# Substitutions in a minibinder against a DUF721 domain-containing protein

The target was a DUF721 domain-containing protein from Acidobacteriota.

Target sequence: MKQSRPVARQPQNALNQYVAALEEVYPAAKGRAHITVRSDNRVMVSVPLPTRVRERMRLFDQMAEVGTKLLLETDQYIILSGQ

Starting binder: MSEEIRSTLTSLSIIAGGTLDALEKILLALEELEEEVDKSGEDLEAVKKIIKVGTANADSDYSAINSLKKSVDAVLANN

Co-folded model of the target and the binder:
């Protein structure tokens, strides 16, 4: 058993947590997320969005909560986007 | 955190909330417009393009402004 390492600030760990949370609340995203890092270091997670506006807004709200937690814990800024 | 910084963060949260309300109205109006265009059966390709591009832009703005508001609110709640 290898000794554990602090992983709270690793960018890939934050992204993995974000995608896992996304797939939990929106299973249709599974296997469909495309990741883009913008020039301002924002990480854009792009998925096929729900077609209904109110469902899309609810998803944005849920994922903004996840993104805020990860921003404050890891300095990684991750935002949900459409394809 | 100073009173001035707190006041500015509070103003940002309120302004972002108003912006989200406006974007919601735009998105709902675009959804209704799409339904009306579909029911018309007319060949309204320019209108369909505006709906597609406008919805994509408003979705992007909504997602970004919502993230801003959540972050500001979290800072206000923790300080």
């Amino acid at each position: 058993m290898k000794q554990s390492r602090p992983v709270a600030r690793q960018p890939q760990n934050a992204l993995n947590q974000y995608v896992a949370a996304l797939e939990e609340v929106y299973p249709a995203a599974k296997g469909r997320a495309h990741i883009t890092v913008r020039s301002d270091n924002r990480v854009m997670v792009s998925v096929p969005l729900p077609t209904r506006v109110r469902e899309r807004m609810r998803l944005f709200d849920q994922m903004a909560e996840v993104g805020t937690k990860l921003l404050l814990e890891t300095d990684q800024y991750i935002i949900l986007s459409g394809q | 955190m100073s009173e001035e910084i707190r006041s500015t963060l509070t103003s940002l949260s309120i302004i972002a909330g108003g912006t989200l309300d406006a974007l919601e109205k735009i998105l709902l109006a675009l959804e209704e417009l799409e339904e009306e265009v579909d029911k018309s059966g007319e060949d309204l390709e320019a209108v369909k393009k505006i709906i597609k591009v406008g919805t994509a832009n408003a979705d992007s703005d909504y997602s970004a402004i919502n993230s801003l508001k959540k972050s500001v609110d979290a800072v206000l709640a923790n300080n």

All structures and shifts in binding described here were computed predictions, and none was checked by experiment.

## 1. Binder positions 24 and 27

With aspartate in place of Glu24 and phenylalanine in place of Leu27, the variant ranked far below the starting design. In the binder's first helix, Glu24 had formed a salt bridge with target Arg54 and lain against Met57, while Leu27 had touched target Val53. The variant could not be placed reliably on the target, leaving no new contacts to interpret. The starting design remained the template, the basis for the next variant.

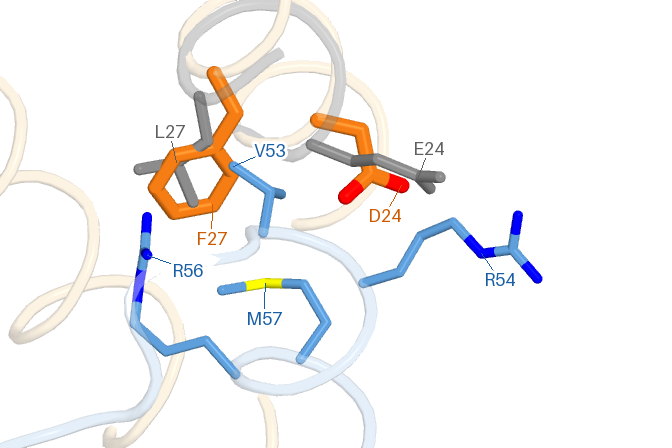
Aspartate in place of Glu24 and phenylalanine in place of Leu27 near target Val53, Arg54 and Met57, with old side chains gray, new ones orange and target residues blue. In every panel, a dashed line is a polar contact in that particular model; the discussion ignores those that don't recur across predictions.

## 2. Binder position 64

Glutamate in place of Ala64, in the second helix, was predicted to bind better. Alanine had only grazed target Tyr77. Glutamate reached further, resting against Ile79 on a target strand and forming salt bridges with target Arg38 and Arg42. Either its length or its charge could have helped. This variant became the template.

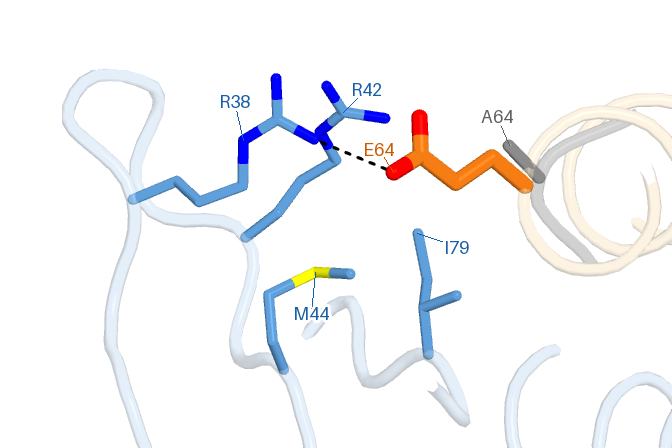
Glutamate in place of Ala64, with target Arg38, Arg42 and Ile79.

## 3. Binder position 64

Arginine in place of Glu64 scored about level with the template. It gave up the salt bridges and brought a positive charge close to target Arg42, yet still lay against target Ile79. This suggested that a long side chain reaching Ile79 mattered more than the sign of its charge. Glu64 was retained.

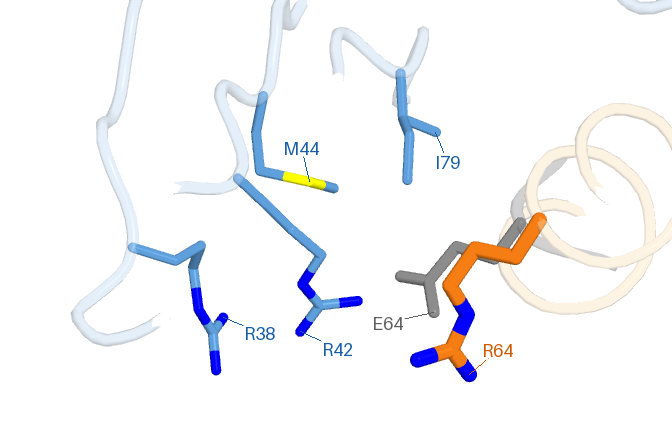
Arginine in place of Glu64, with target Arg38, Arg42 and Ile79.

## 4. Binder positions 59 and 63

A variant with glutamate in place of both Asp59 and Ser63 was predicted to bind far worse. In the second helix, Asp59 had paired with target Arg56 and nestled against Leu49 and Phe60. Ser63 had touched the same Phe60 and hydrogen-bonded to the backbone of target Leu80. Longer side chains may have crowded this patch, but no dependable binding arrangement emerged to show whether either did. Both substitutions were dropped.

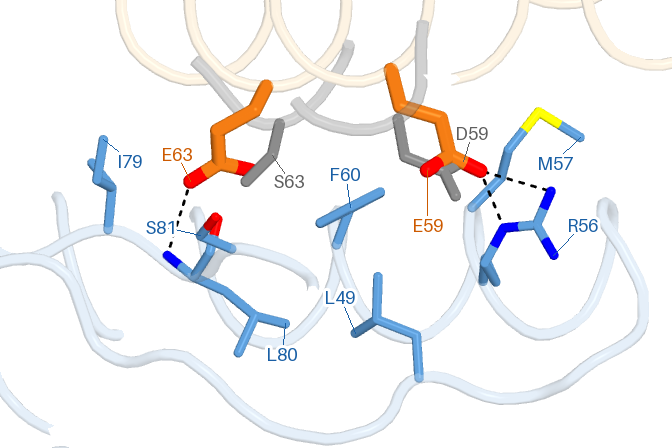
Glutamate in place of Asp59 and Ser63, with target Leu49, Arg56, Phe60 and Leu80.

## 5. Binder positions 65 and 67

Threonine in place of Ile65, together with phenylalanine in place of Ser67, ranked higher than the template. Position 65 had no lasting target contact with either residue. Ser67 had touched only target Tyr77, whereas phenylalanine spread across Gly67, Thr68 and Leu71 on a target helix and Tyr77 and Ile79 on the adjoining strand. Binder Glu64 lost its salt bridge to target Arg38. Covering this largely nonpolar surface was a plausible source of the gain, though the substitutions were not separated. Both entered the template.

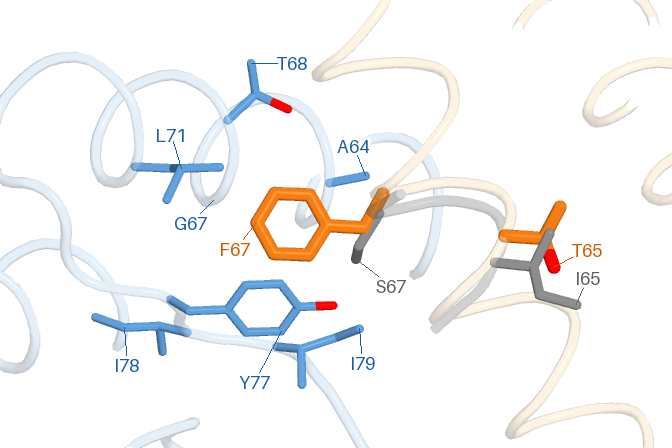
Threonine in place of Ile65 and phenylalanine in place of Ser67, with target Gly67, Thr68, Leu71, Tyr77 and Ile79.

## 6. Binder position 63

Aspartate in place of Ser63 scored far below the template. It still touched target Phe60, but the hydrogen bond to the backbone of target Leu80 disappeared, and a new contact between binder Lys70 and target Asp61 did not compensate. A serine hydroxyl can donate a hydrogen bond, which a charged carboxylate cannot, and burying charge beside an aromatic ring is costly. Either effect might also have applied to glutamate in variant 4. Ser63 stayed.

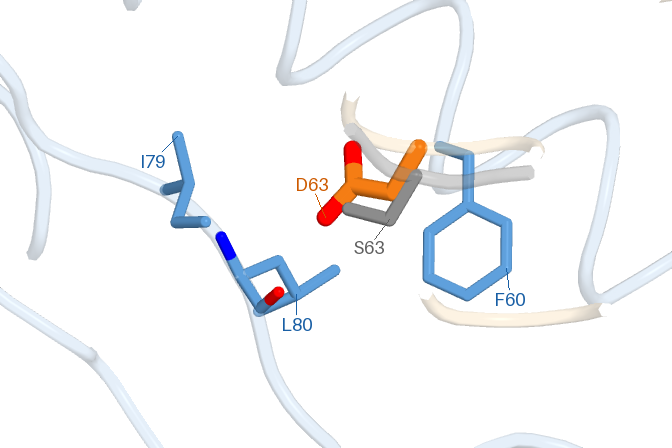
Aspartate in place of Ser63, with target Phe60, Ile79 and Leu80.

## 7. Binder position 55

The variant carrying valine in place of Thr55 was predicted to bind worse. Both of these similarly shaped residues merely brushed target Arg56 from the second helix. Further along, binder Phe67 lost contact with target Thr68. The local contacts did not explain the decline, and Thr55 was kept.

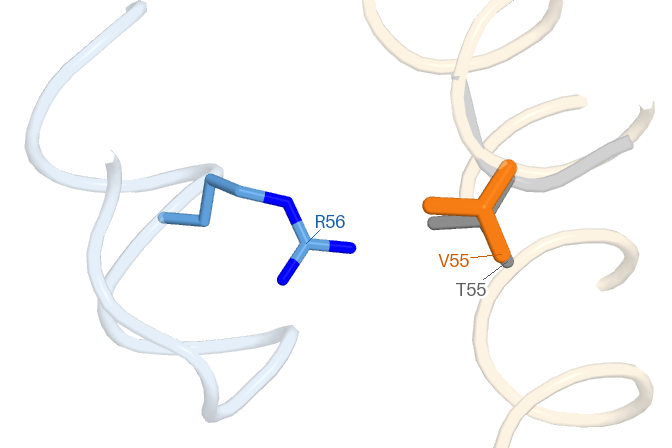
Valine in place of Thr55, with target Arg56.

## 8. Binder position 28

Isoleucine in place of Leu28 left the ranking essentially unchanged. Leucine had sat against target Val53 and Arg54, while isoleucine, which branches closer to the backbone, hardly reached them. A close fit at this first-helix position therefore appeared dispensable. The template kept leucine.

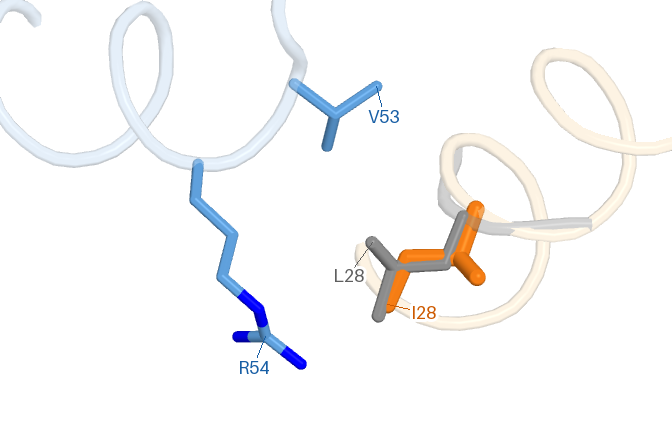
Isoleucine in place of Leu28, with target Val53 and Arg54.

## 9. Binder position 66

With serine in place of Asn66, the variant scored above the template. Asparagine had only skimmed Phe60, Asp61 and Ala64 on the target helix, whereas serine hydrogen-bonded to Asp61. Binder Tyr62 also gained a hydrogen bond and close contact with that aspartate. Binder Lys70 lay against it but lost their salt bridge, and binder Phe67 slipped off target Thr68. The smaller residue may have let the hydroxyls of Ser66 and Tyr62 settle around the carboxylate. Ser66 was carried forward in the new template.

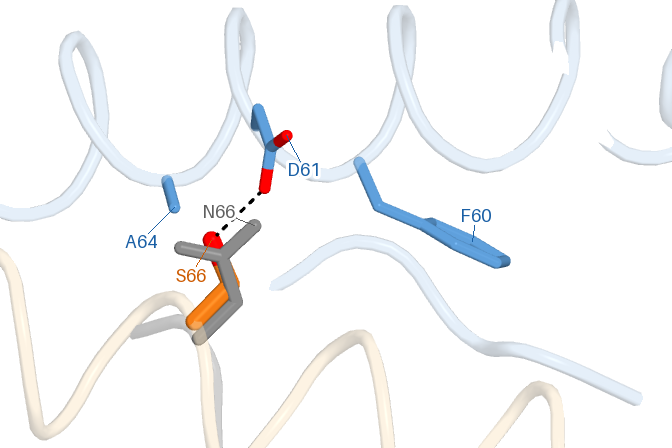
Serine in place of Asn66, with target Phe60, Asp61 and Ala64.

## 10. Binder position 28

Methionine in place of Leu28 was predicted to bind about as well as the template. The flexible side chain preserved leucine's contacts with target Val53 and Arg54. Taken with the isoleucine result, this suggested a position tolerant of different medium-sized hydrophobic shapes. Leu28 remained.

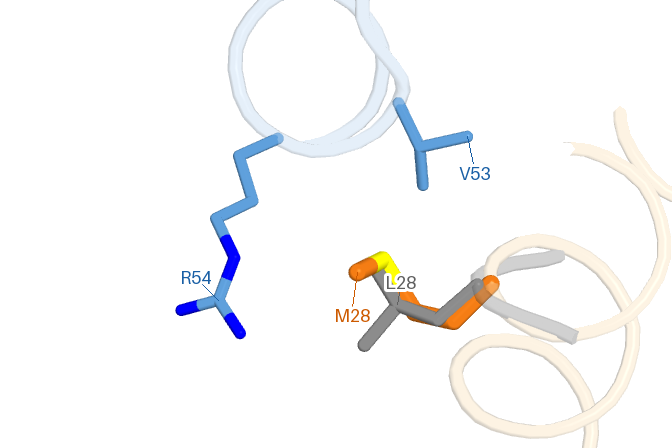
Methionine in place of Leu28, with target Val53 and Arg54.

## 11. Binder positions 24 and 55

Combining aspartate in place of Glu24 with glutamate in place of Thr55 gave a variant that ranked lower. Aspartate, one carbon shorter, still touched target Met57 but no longer formed the salt bridge with Arg54. Glutamate at 55, like threonine, scarcely met target Arg56. The lost bridge was a plausible cause, but replacing Thr55 alone had already lowered the ranking in variant 7, so either substitution could have contributed. Neither was adopted.

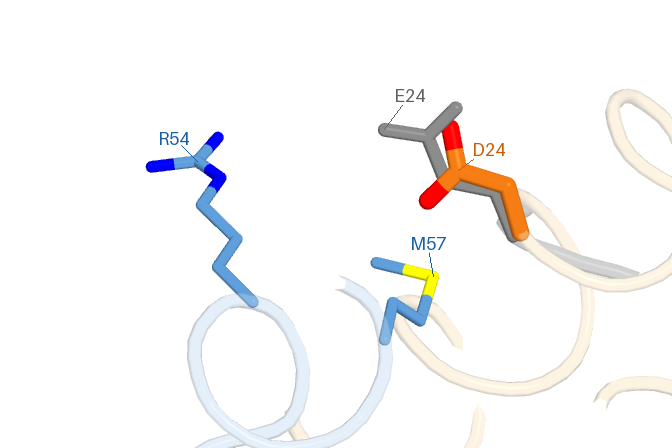
Aspartate in place of Glu24, with target Arg54 and Met57.

## 12. Binder position 64

Arginine in place of Glu64, now on the template containing Thr65, Ser66 and Phe67, made no appreciable difference to the ranking. The salt bridge with target Arg42 gave way to a close approach of like charges, while contact with target Ile79 persisted. As in variant 3, the nonpolar stem shared by both side chains seemed to be the useful feature. The template retained Glu64.

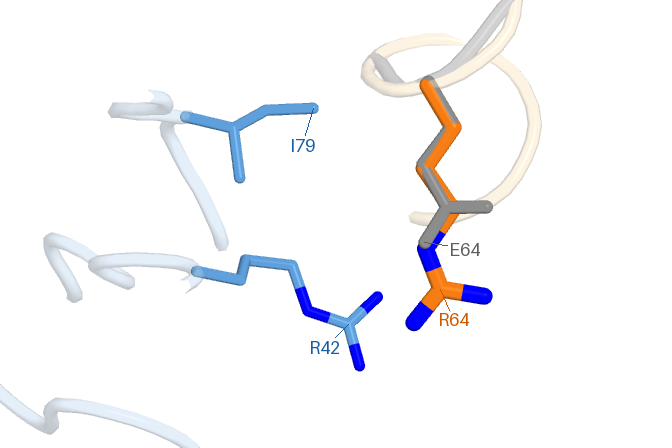
Arginine in place of Glu64, with target Arg42 and Ile79.

## 13. Binder positions 62 and 71

Arginine in place of Tyr62, paired with proline in place of Ser71, ranked far lower than the template. Tyrosine had covered target Met57, Phe60 and Asp61, hydrogen-bonding to the last. Arginine kept Met57 and formed a salt bridge with Asp61, but lost Phe60. Proline pressed against target Thr68, which serine had only grazed. Binder Ser63 also lost its bond to the target Leu80 backbone, and binder Glu64 left target Ile79. Removing the aromatic ring, distorting the second helix with proline, or both could have unsettled this face. The pair was discarded.

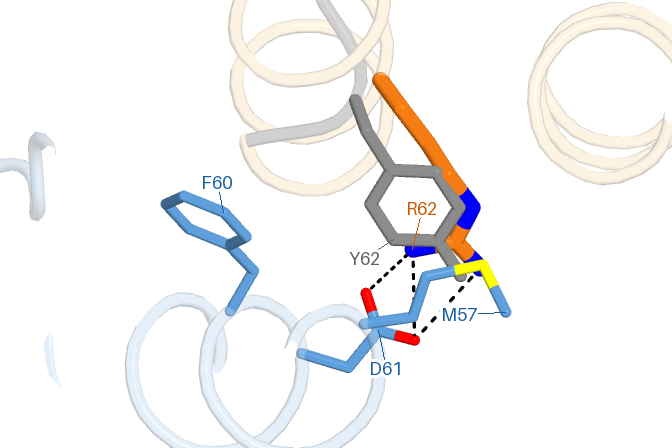
Arginine in place of Tyr62, with target Met57, Phe60 and Asp61.

## 14. Binder position 67

The variant with valine in place of Phe67 scored roughly the same as the template. Valine lost target Gly67 and Leu71, but kept Tyr77 and Ile79 and added target Ala64. Binder Lys70 gained contact with target Thr68. A smaller hydrophobic group on Tyr77 and Ile79 apparently sufficed, without an aromatic ring. Phe67 was left in place.

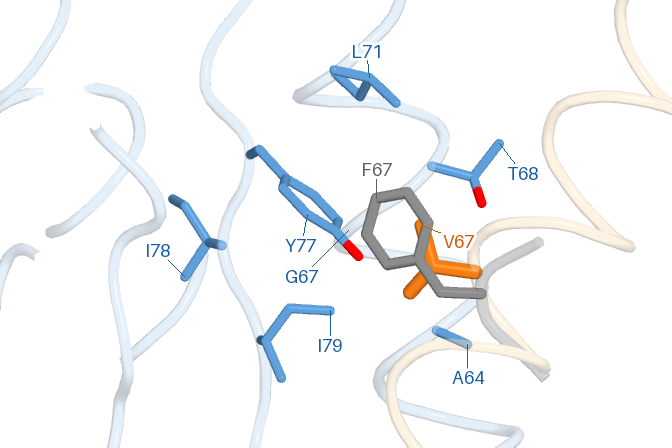
Valine in place of Phe67, with target Ala64, Gly67, Leu71, Tyr77 and Ile79.

## 15. Binder position 57

Phenylalanine in place of Asn57 ranked alongside the template. Neither residue held a persistent target contact from this second-helix position. Elsewhere, binder Glu64 gained a hydrogen bond to target Tyr77, and binder Phe67 and Ser71 engaged target Thr68, without a net predicted benefit. Asn57 stayed.

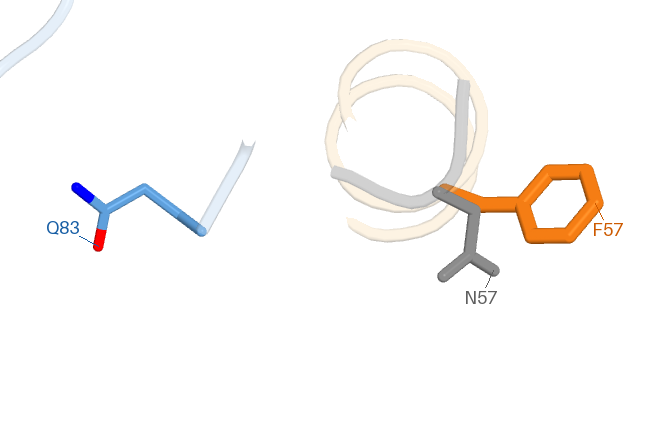
Phenylalanine in place of Asn57, with target Gln83.

## 16. Binder position 70

With glutamate in place of Lys70, predicted binding was little changed. Lysine had lain along target Asp61, Ala64 and Glu65. Glutamate exchanged Asp61 for Thr68 and put its negative charge near target Glu65, while binder Phe67 and Ser71 picked up contacts with Thr68. Those additions may have offset the repulsion, or charge may have counted for little here. The template kept Lys70.

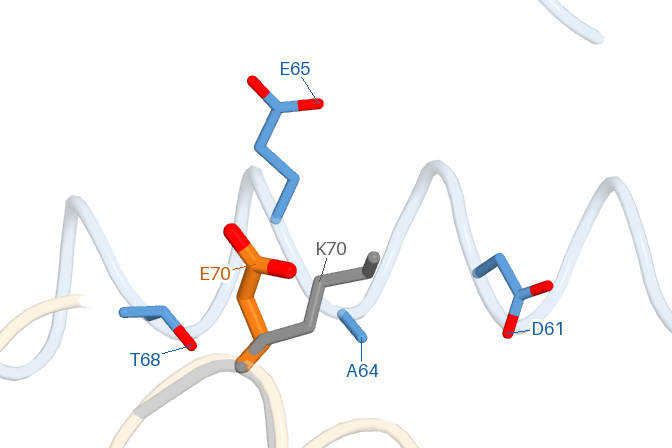
Glutamate in place of Lys70, with target Asp61, Ala64, Glu65 and Thr68.

## 17. Binder position 35

Asparagine in place of Glu35 scored on a par with the template. The salt bridge from the first helix to Arg52, on a target loop, vanished with no stable contact replacing it, and binder Leu28 drew away from target Arg54. Salt bridges exposed to water often contribute little, which may have been the case here. Glu35 was retained.

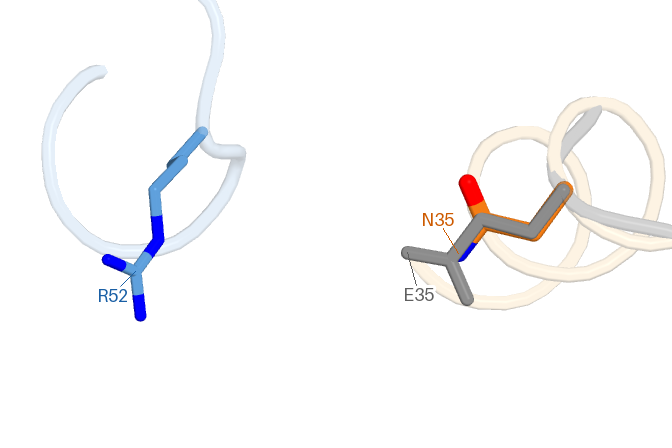
Asparagine in place of Glu35, with target Arg52.

## 18. Binder position 62

A variant with proline in place of Tyr62 was predicted to bind far worse. No trustworthy complex was obtained, so its contacts were unknown. Proline could supply neither tyrosine's broad cover of target Met57 and Phe60 nor its hydrogen bond to Asp61, and it also tends to break helices. Lost contacts and a distorted backbone were both possible causes. Tyr62 remained.

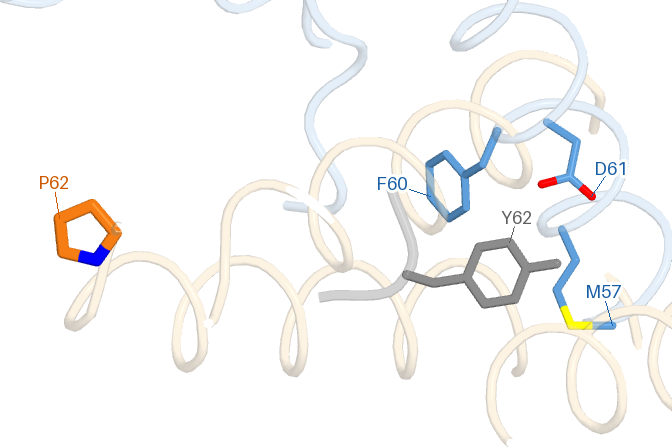
Proline in place of Tyr62, with the variant laid onto the template's pose beside target Met57, Phe60 and Asp61.

## The final design and what the target favored

The best design overall was variant 9, with glutamate in place of Ala64, threonine in place of Ile65, serine in place of Asn66 and phenylalanine in place of Ser67. It ranked far above the starting design, and its interface was predicted with confidence.

Final binder: MSEEIRSTLTSLSIIAGGTLDALEKILLALEELEEEVDKSGEDLEAVKKIIKVGTANADSDYSETSFLKKSVDAVLANN

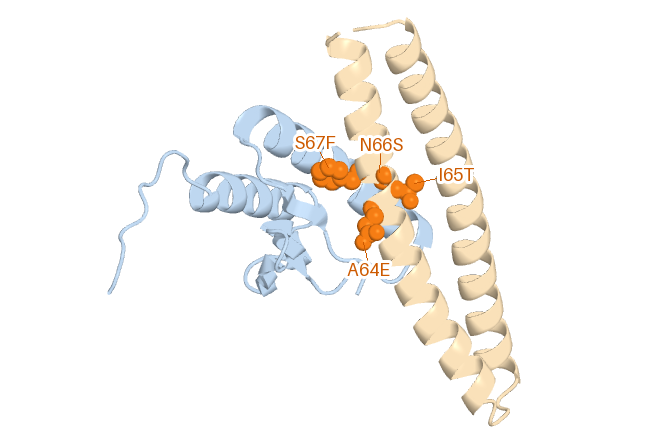
The whole final complex, with the target pale blue, the binder pale orange and side chains that differ from the start as orange spheres.

The predictions favored a binder whose second helix lay across the target's helix and neighboring strand. The clearest preference was for a small, neutral hydroxyl at binder position 63, beside target Phe60 and bonded to the Leu80 backbone. Serine at 66 and tyrosine at 62 supplied hydrogen bonds to target Asp61, with the tyrosine ring covering Met57 and Phe60. Position 64 suited a long side chain of either charge reaching target Ile79, and position 67 a hydrophobic one on target Tyr77 and Ile79. Asp59 paired with target Arg56, although its contribution was never isolated.

On the first helix, binder Leu27, Leu28 and the untested Glu31 surrounded target Val53, and Glu24 was long enough to reach target Arg54. Positions 28, 35, 57 and 70 tolerated the replacements tried.

The predictions argued against an acidic residue at 63, proline at 62 and valine at 55. With less certainty, because these substitutions came in pairs, they also discouraged shortening Glu24, enlarging Leu27 or Asp59, and introducing glutamate at 55, arginine at 62 or proline at 71.